Engineer: The target is an archaeal DNA-binding protein.

Target sequence: MPKWMMGEMRNLRALMMLLKPLLAEPRRSIIKILSEGVKGTNEIYQALQERGLNMPRSTLYYHLSALEDAGIIEMAGYREEGGGAPEKLWKLKVRKIGIDLVTGEVFKE

Starting minibinder: PTEPERDDQEAAANLRVFFSADVRSLVSKAIAYAGDPEFTRKARAIERKYLRALREAKNDDELFDVMFDFLDALTRHINDWERSQ

Backbone model:
Amino acid sequence: MPKWMMGEMRNLRALMMLLKPLLAEPRRSIIKILSEGVKGTNEIYQALQERGLNMPRSTLYYHLSALEDAGIIEMAGYREEGGGAPEKLWKLKVRKIGIDLVTGEVFKE
Amino acid sequence: PTEPERDDQEAAANLRVFFSADVRSLVSKAIAYAGDPEFTRKARAIERKYLRALREAKNDDELFDVMFDFLDALTRHINDWERSQ
């Protein structure tokens, strides 16, 4: 296989591996839900169920943690609940992510 | 459709268009590289199969899976042809 063809296929595969977790469910829906404003974890959970995306809460926490670690979302404080632990509030931190191909710099906007 | 469902359909349609163009482009380049009628026949069969799979995909996850499978199939076809030379 020619080097240029190998390179094109490798680059497309690498780009797809980068994009899939962000453009696939449930992370895509979490991002869309948070594009509407600050939401508590329970609000996100309910909104995902309304989209047909049922999952254990531990699975939701995993995805929220992964998005936070990636700098896509951030904690926006807590909502007080009567008699229980405060509910975490989340907000969308960036709407776009990319790589400057000349400099190699990752940008988040 | 609801507003969230309309947004998902629009995004999937855009990704489907991009991936379909990639399938056509890569197959055309492989055909030009090999310059062999039997290679071309099988490469076009791969192209038709995966363009249909992209049309039938229901969501982004399926579109990505189709593309990974396509890349594997095209790579295998090129490698098999090179070994036969």

The structures and binding changes discussed here are a computational model's predictions, not observations.

Tell me whether F to I at binder position 19 affects how it binds the target.

Analyst: It seems to: predicted binding weakens. F19, in the binder's first helix, rests against target M16, and with isoleucine the model cannot place the binder reliably. A broad aromatic ring probably covers the methionine better than a shorter, branched side chain. The starting design remains the parent, the one we build on.

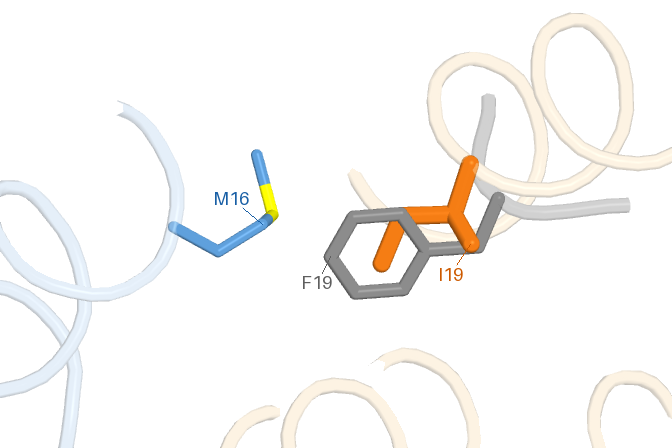
F to I at position 19 beside target M16, with the old side chain gray, the new one orange and the target residue blue. These views use one predicted model apiece and draw its polar contacts as dashes; the text follows the consensus of the predictions, so the two can differ.

Engineer: If we introduce D to Q at position 61, should we expect the binder to improve?

Analyst: Yes, improvement is expected. D61, in the binder's third helix, touches target A24. Glutamine keeps that contact, lies against target K20 and forms a hydrogen bond to its backbone. Its extra reach and its amide, which can donate a hydrogen bond as aspartate cannot, likely explain the gain. This design becomes the parent.

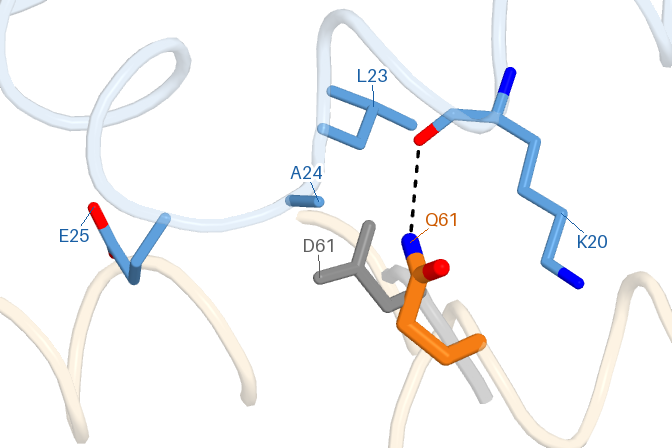
D to Q at position 61, with target K20, L23, A24 and E25.

Engineer: Would swapping the parent for the design with E to V at position 3 improve our hit?

Analyst: No, it's predicted to be a lateral change. Binder E3 lies against target R51 and forms a salt bridge with it, while valine makes no lasting contact. That ion pair apparently contributes little, perhaps because water competes for both charges. We keep E3.

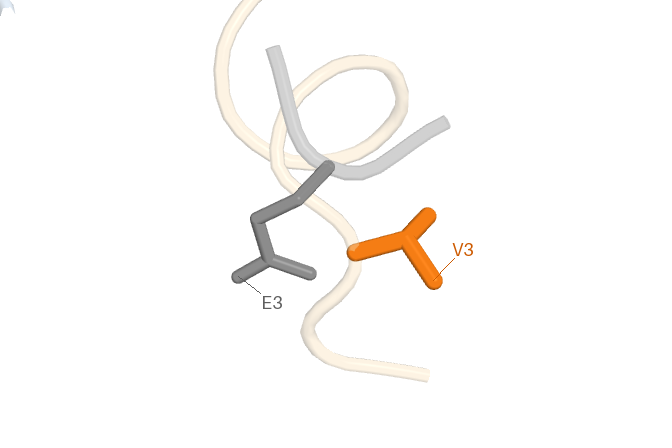
E to V at position 3, with the old binder laid onto the new pose and no target residue near enough to draw.

Engineer: Does D to Y at position 7 affect binding?

Analyst: It seems to: modelled binding weakens. Binder D7 touches target R28, whereas tyrosine leans on target K32. Elsewhere, binder Q61 loses both its hydrogen bond and its packing with target K20. A bulky, neutral ring may suit this basic patch less well than an acid and shift the binder. D7 stays.

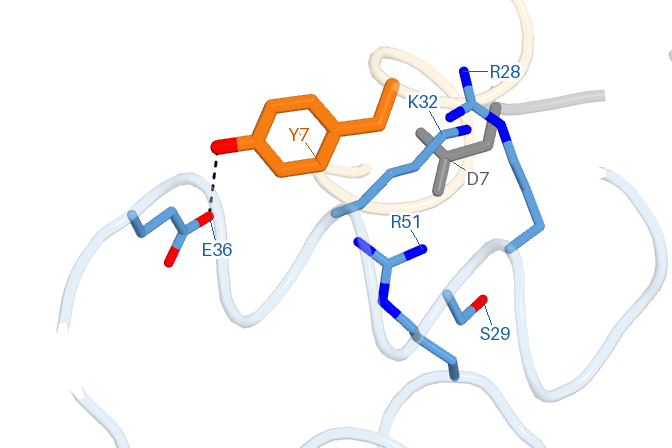
D to Y at position 7, with target R28, S29, K32, E36 and R51.

Engineer: Should we expect an improvement from A to D at position 30?

Analyst: No, expect a large decline. A30, in the binder's first helix, just grazes target M5, and the aspartate design has no dependable bound arrangement. With no new contacts to inspect, I can only infer that a charge is costly beside this nonpolar side chain. We keep A30.

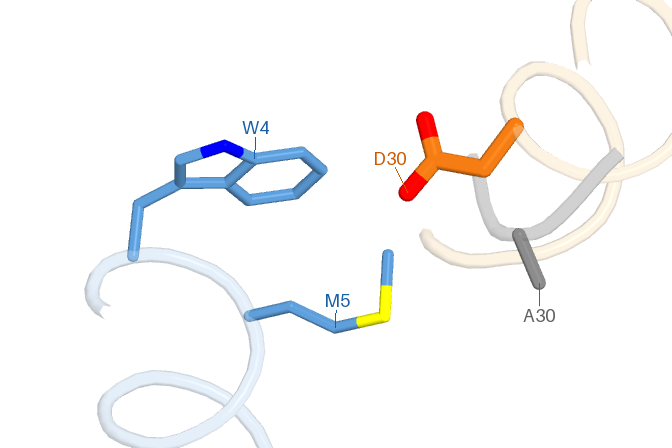
A to D at position 30 near target W4 and M5, with the variant laid onto the parent's pose.

Engineer: Would A to I at position 11 give us a better hit than the parent?

Analyst: Yes, a predicted improvement. Binder A11 only brushes target R28, while isoleucine reaches from the first helix to pack against target L23. The larger hydrophobic side chain plausibly fills space that alanine leaves open and shields the leucine from water. I11 joins Q61 in the parent.

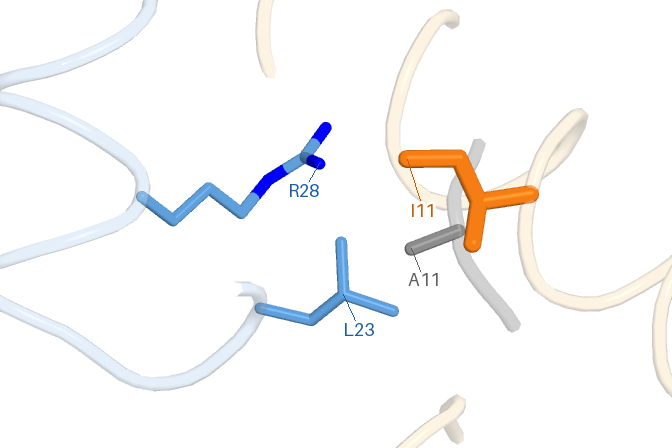
A to I at position 11, with target L23 and R28.

Engineer: Tell me whether D to E at position 7 changes binding.

Analyst: It doesn't appear to in the prediction. In this parent, binder D7 sits at the edge of contact with target R28 and K32. Glutamate, one carbon longer, makes a salt bridge with K32, but the cost of ordering a more flexible side chain may offset it. The parent is unchanged.

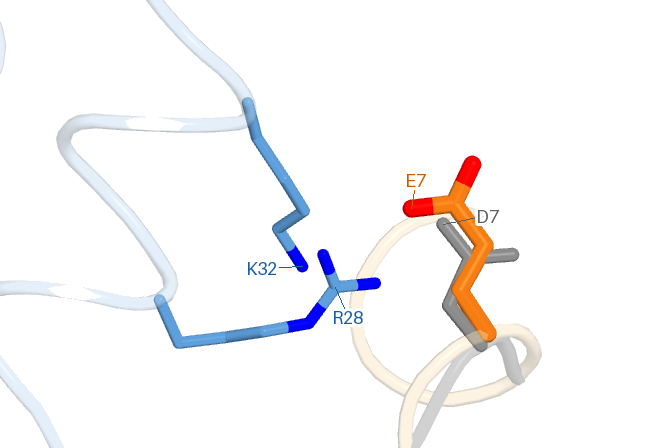
D to E at position 7, with target R28 and K32.

Engineer: If we introduce R to A at position 76, should the binder improve?

Analyst: No, expect no meaningful change. Although this position is on the binder's third helix, neither arginine nor alanine holds a contact with the target. That is probably why removing a long, charged side chain matters so little. R76 stays.

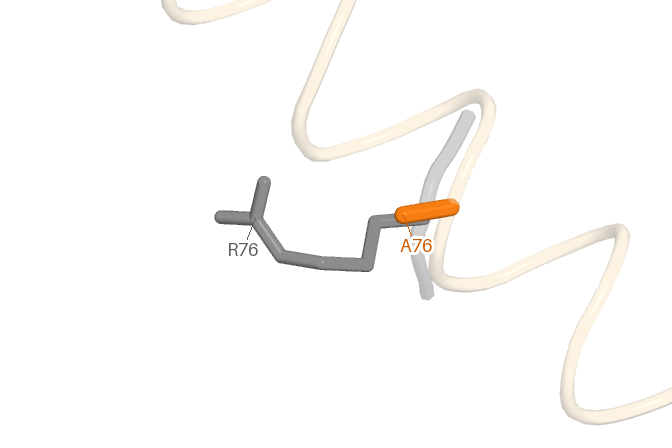
R to A at position 76, with no target residue near enough to draw.

Engineer: Would replacing the parent with the Y to W design at position 33 help?

Analyst: No, the model calls it a lateral move. Binder Y33 lies against target M1 and P2, and tryptophan covers the same pair. Either aromatic side chain seems sufficient for this end of the target, with the larger one finding no new partner. We keep Y33.

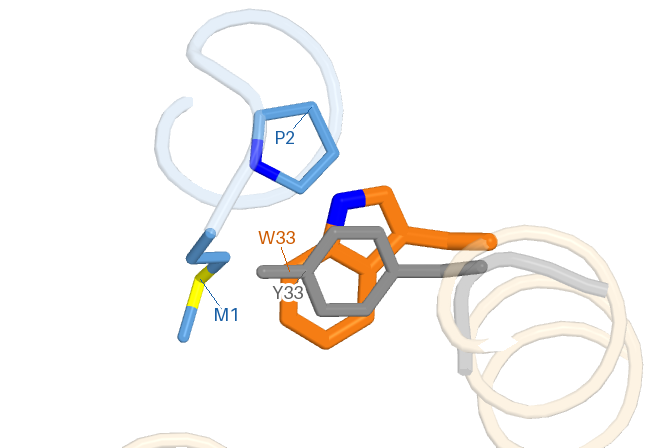
Y to W at position 33, with target M1 and P2.

Engineer: Does I to M at position 11 alter how the binder holds the target?

Analyst: Predicted binding appears about the same. Methionine preserves isoleucine's contact with target L23 and adds one with target R28. Reaching L23 with a hydrophobic side chain looks like the useful feature, and both residues manage that. I11 stays.

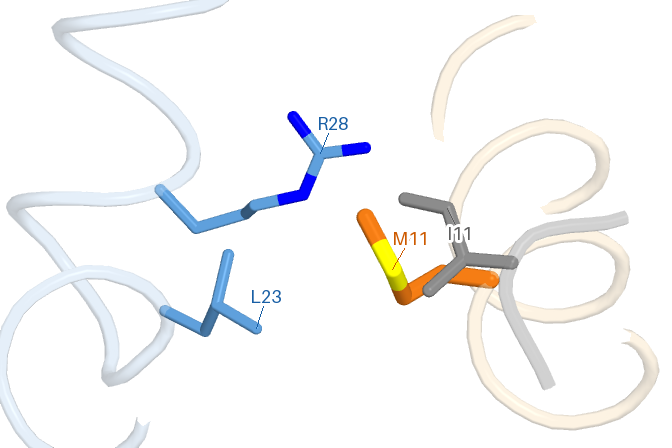
I to M at position 11, with target L23 and R28.

Engineer: With D to P at position 22, should we expect a better binder?

Analyst: Yes, improvement is expected. Both residues sit against target L12, and the mutation also brings binder F18 against target L15. Proline replaces a charge beside leucine with a nonpolar ring. It often disrupts helices, but here it may adjust the first helix in a way that helps packing. P22 is carried forward.

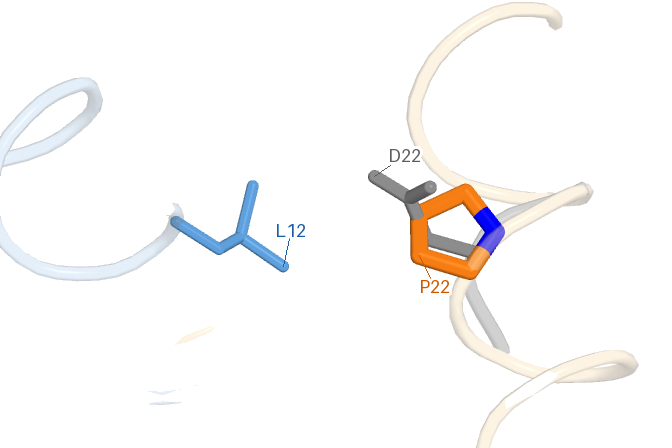
D to P at position 22, with target L12.

Engineer: On this new parent, would D to E at position 7 improve our hit?

Analyst: No, it's again a lateral change in the prediction. Binder D7 now forms a salt bridge with target K32, and glutamate simply reproduces it. The negative charge seems to matter more than the length of the side chain. We keep D7.

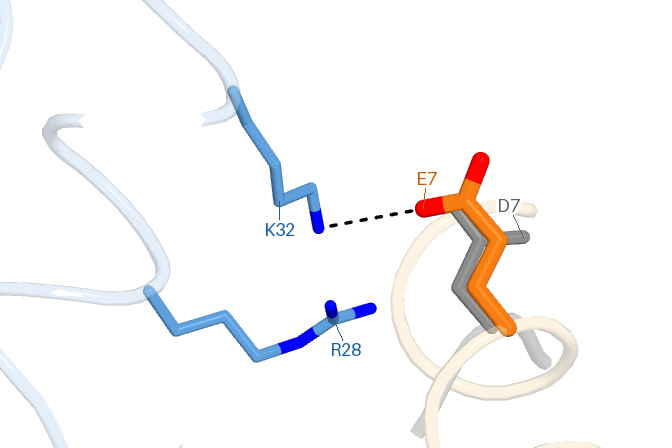
D to E at position 7, beside target R28 and K32.

Engineer: Tell me whether Q to V at position 61 affects binding.

Analyst: It seems to: computed binding weakens. Binder Q61 hydrogen-bonds to the backbone of target K20 and rests against K20 and A24, while valine maintains no contact. Valine is shorter and its side chain cannot form hydrogen bonds, which likely accounts for the loss. Q61 stays.

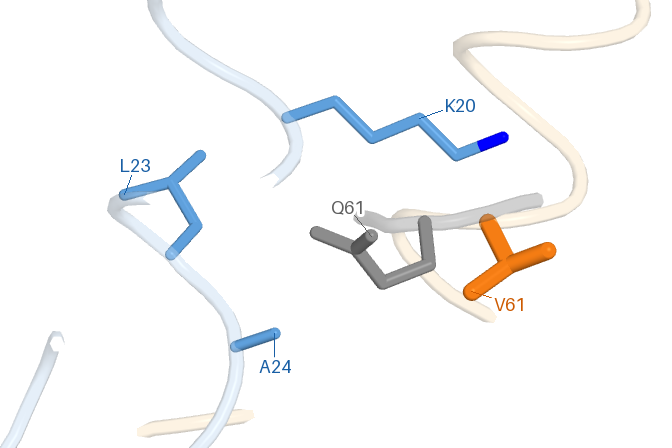
Q to V at position 61, with target K20, L23 and A24.

Engineer: If we introduce A to L at position 30, should we expect a gain?

Analyst: No, expect no meaningful change. Leucine turns alanine's glancing contact with target M5 into fuller packing, and binder L26 also reaches M5, but binder T75 loses target M1. These shifts may cancel. Since leucine fits, aspartate's problem here is more likely charge than size. The parent keeps A30.

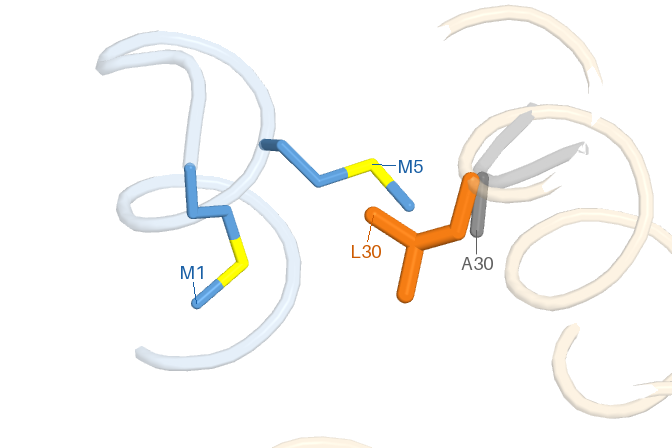
A to L at position 30, with target M1 and M5.

Engineer: Would the design with T to F at position 75 be a step up from the parent?

Analyst: No, a predicted step sideways. Binder T75 touches target M1. Phenylalanine spans target M1 and M9, and binder Y33 picks up target M5. An aromatic ring is a reasonable partner for methionines, so the contacts don't explain the lack of benefit. T75 stays.

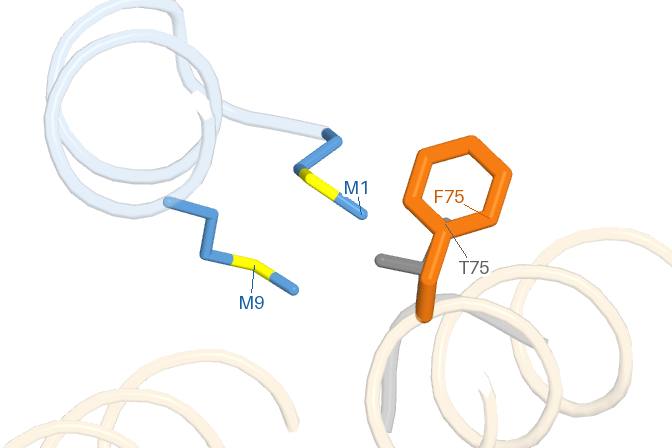
T to F at position 75, with target M1 and M9.

Engineer: Does D to S at position 60 make a difference to binding?

Analyst: It seems to: predicted binding improves. Both residues only skim target L23 from the third helix, so the local contact doesn't explain it. Farther away, binder E3 gains salt bridges with target K32 and R51 and packs against R51, while binder F18 loses target L15. Removing the charge may let the binder settle differently. S60 goes into the parent.

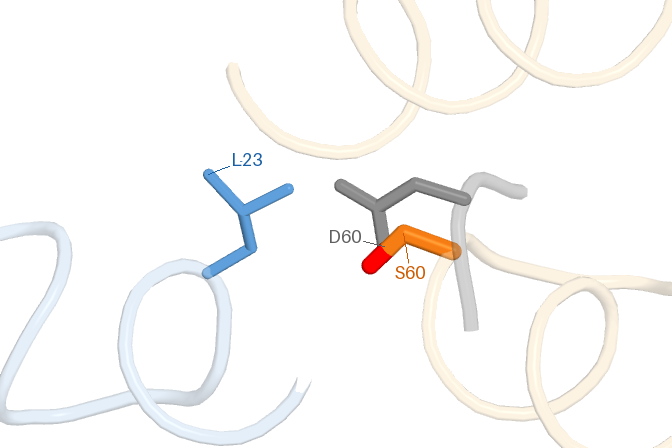
D to S at position 60, with target L23.

Engineer: If we now introduce Q to D at position 61, should the binder improve?

Analyst: No, expect a decline. Aspartate forms a salt bridge with target K20 but gives up glutamine's backbone hydrogen bond and its packing against target K20 and A24. Binder F68 gains contact with target R13, while binder E3 loses its bridge to target K32. The new ion pair seems a poor substitute for glutamine's close fit, and we keep Q61.

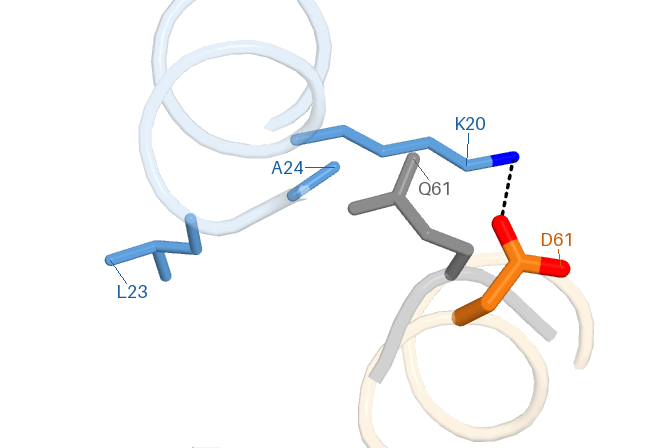
Q to D at position 61, with target K20, L23 and A24.

Engineer: Would swapping in P to I at position 4 improve our hit?

Analyst: No, the computed result is about level. At this end of the first helix, either residue lies against target E25, R51 and L53. Nearby, binder D7 trades a salt bridge with target R51 for one with target R28, and binder E3 loses its bridge to target K32 and its packing against R51. These charged contacts seem able to rearrange at little cost. P4 stays.

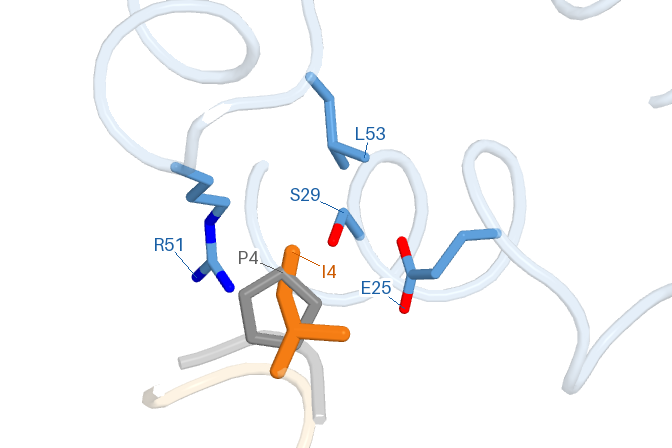
P to I at position 4, with target E25, S29, R51 and L53.

Engineer: Tell me whether S to Y at position 25 affects binding.

Analyst: It doesn't appear to in the model. Binder S25 hardly reaches target E8, whereas tyrosine packs against it and makes a hydrogen bond. Binder L26 loses its own contact with E8, and binder I78 gains target M5. Tyrosine may largely be taking over from its neighbor, with a hydrogen bond that water could also supply. We keep S25.

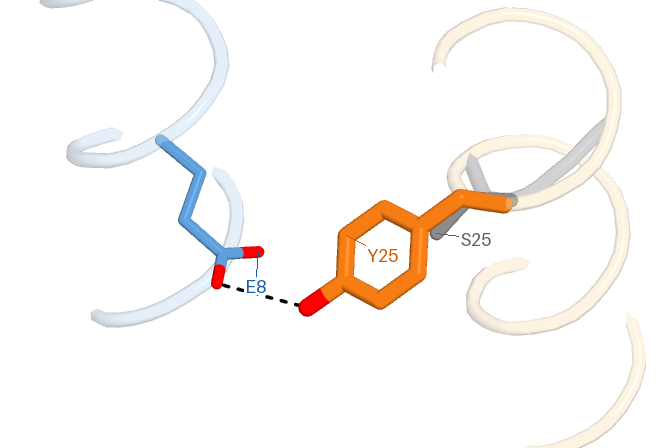
S to Y at position 25, with target E8.

Engineer: Which design comes out best overall?

Analyst: The one combining D to Q at position 61, A to I at position 11, D to P at position 22 and D to S at position 60. It is predicted to bind far better than the start, and its interface is modelled with confidence.

Final sequence: PTEPERDDQEIAANLRVFFSAPVRSLVSKAIAYAGDPEFTRKARAIERKYLRALREAKNSQELFDVMFDFLDALTRHINDWERSQ

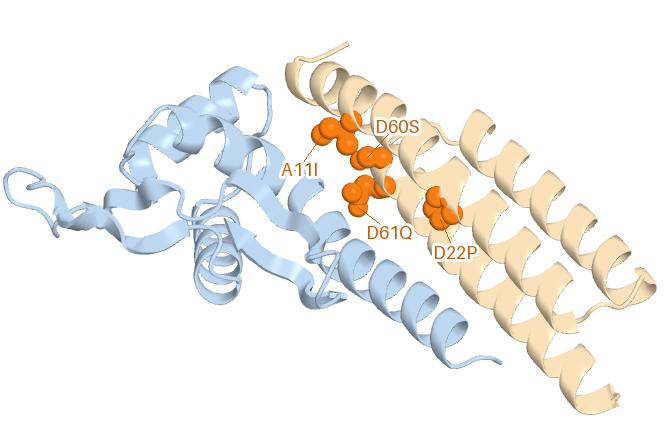
The whole final complex, with the target pale blue, the binder pale orange and the side chains that differ from the start as orange spheres.

Engineer: So what does this target want from a binder?

Analyst: The predictions favor a hydrophobic face, built from the binder's first and third helices, over the target's methionines and leucines. Binder F19, F64, M67 and F68 surround target M16, and binder L71 covers target M9, L12 and R13. Binder Y33, T75 and I78 meet target M1. Of these, only 19, 33 and 75 are varied: 19 prefers phenylalanine to isoleucine, while the other two accept larger aromatic side chains without gain.

They also favor isoleucine or methionine at binder position 11 to reach target L23, proline over aspartate at 22 beside target L12, and serine over aspartate at 60. At 61 they favor glutamine, which both packs against target K20 and hydrogen-bonds to its backbone.

Around that face, binder K29, D65 and D72 pair with target E8, K20 and R13 respectively, though their individual worth is untested. Either acid suits binder position 7, near target K32 and R51.

The choices to avoid, by these predictions, are aspartate at binder position 30 above all, valine or aspartate at 61, and tyrosine at 7. Extra contacts and salt bridges alone often leave predicted binding unchanged, so aim for nonpolar side chains against nonpolar surface and a well-placed hydrogen bond to the target's backbone.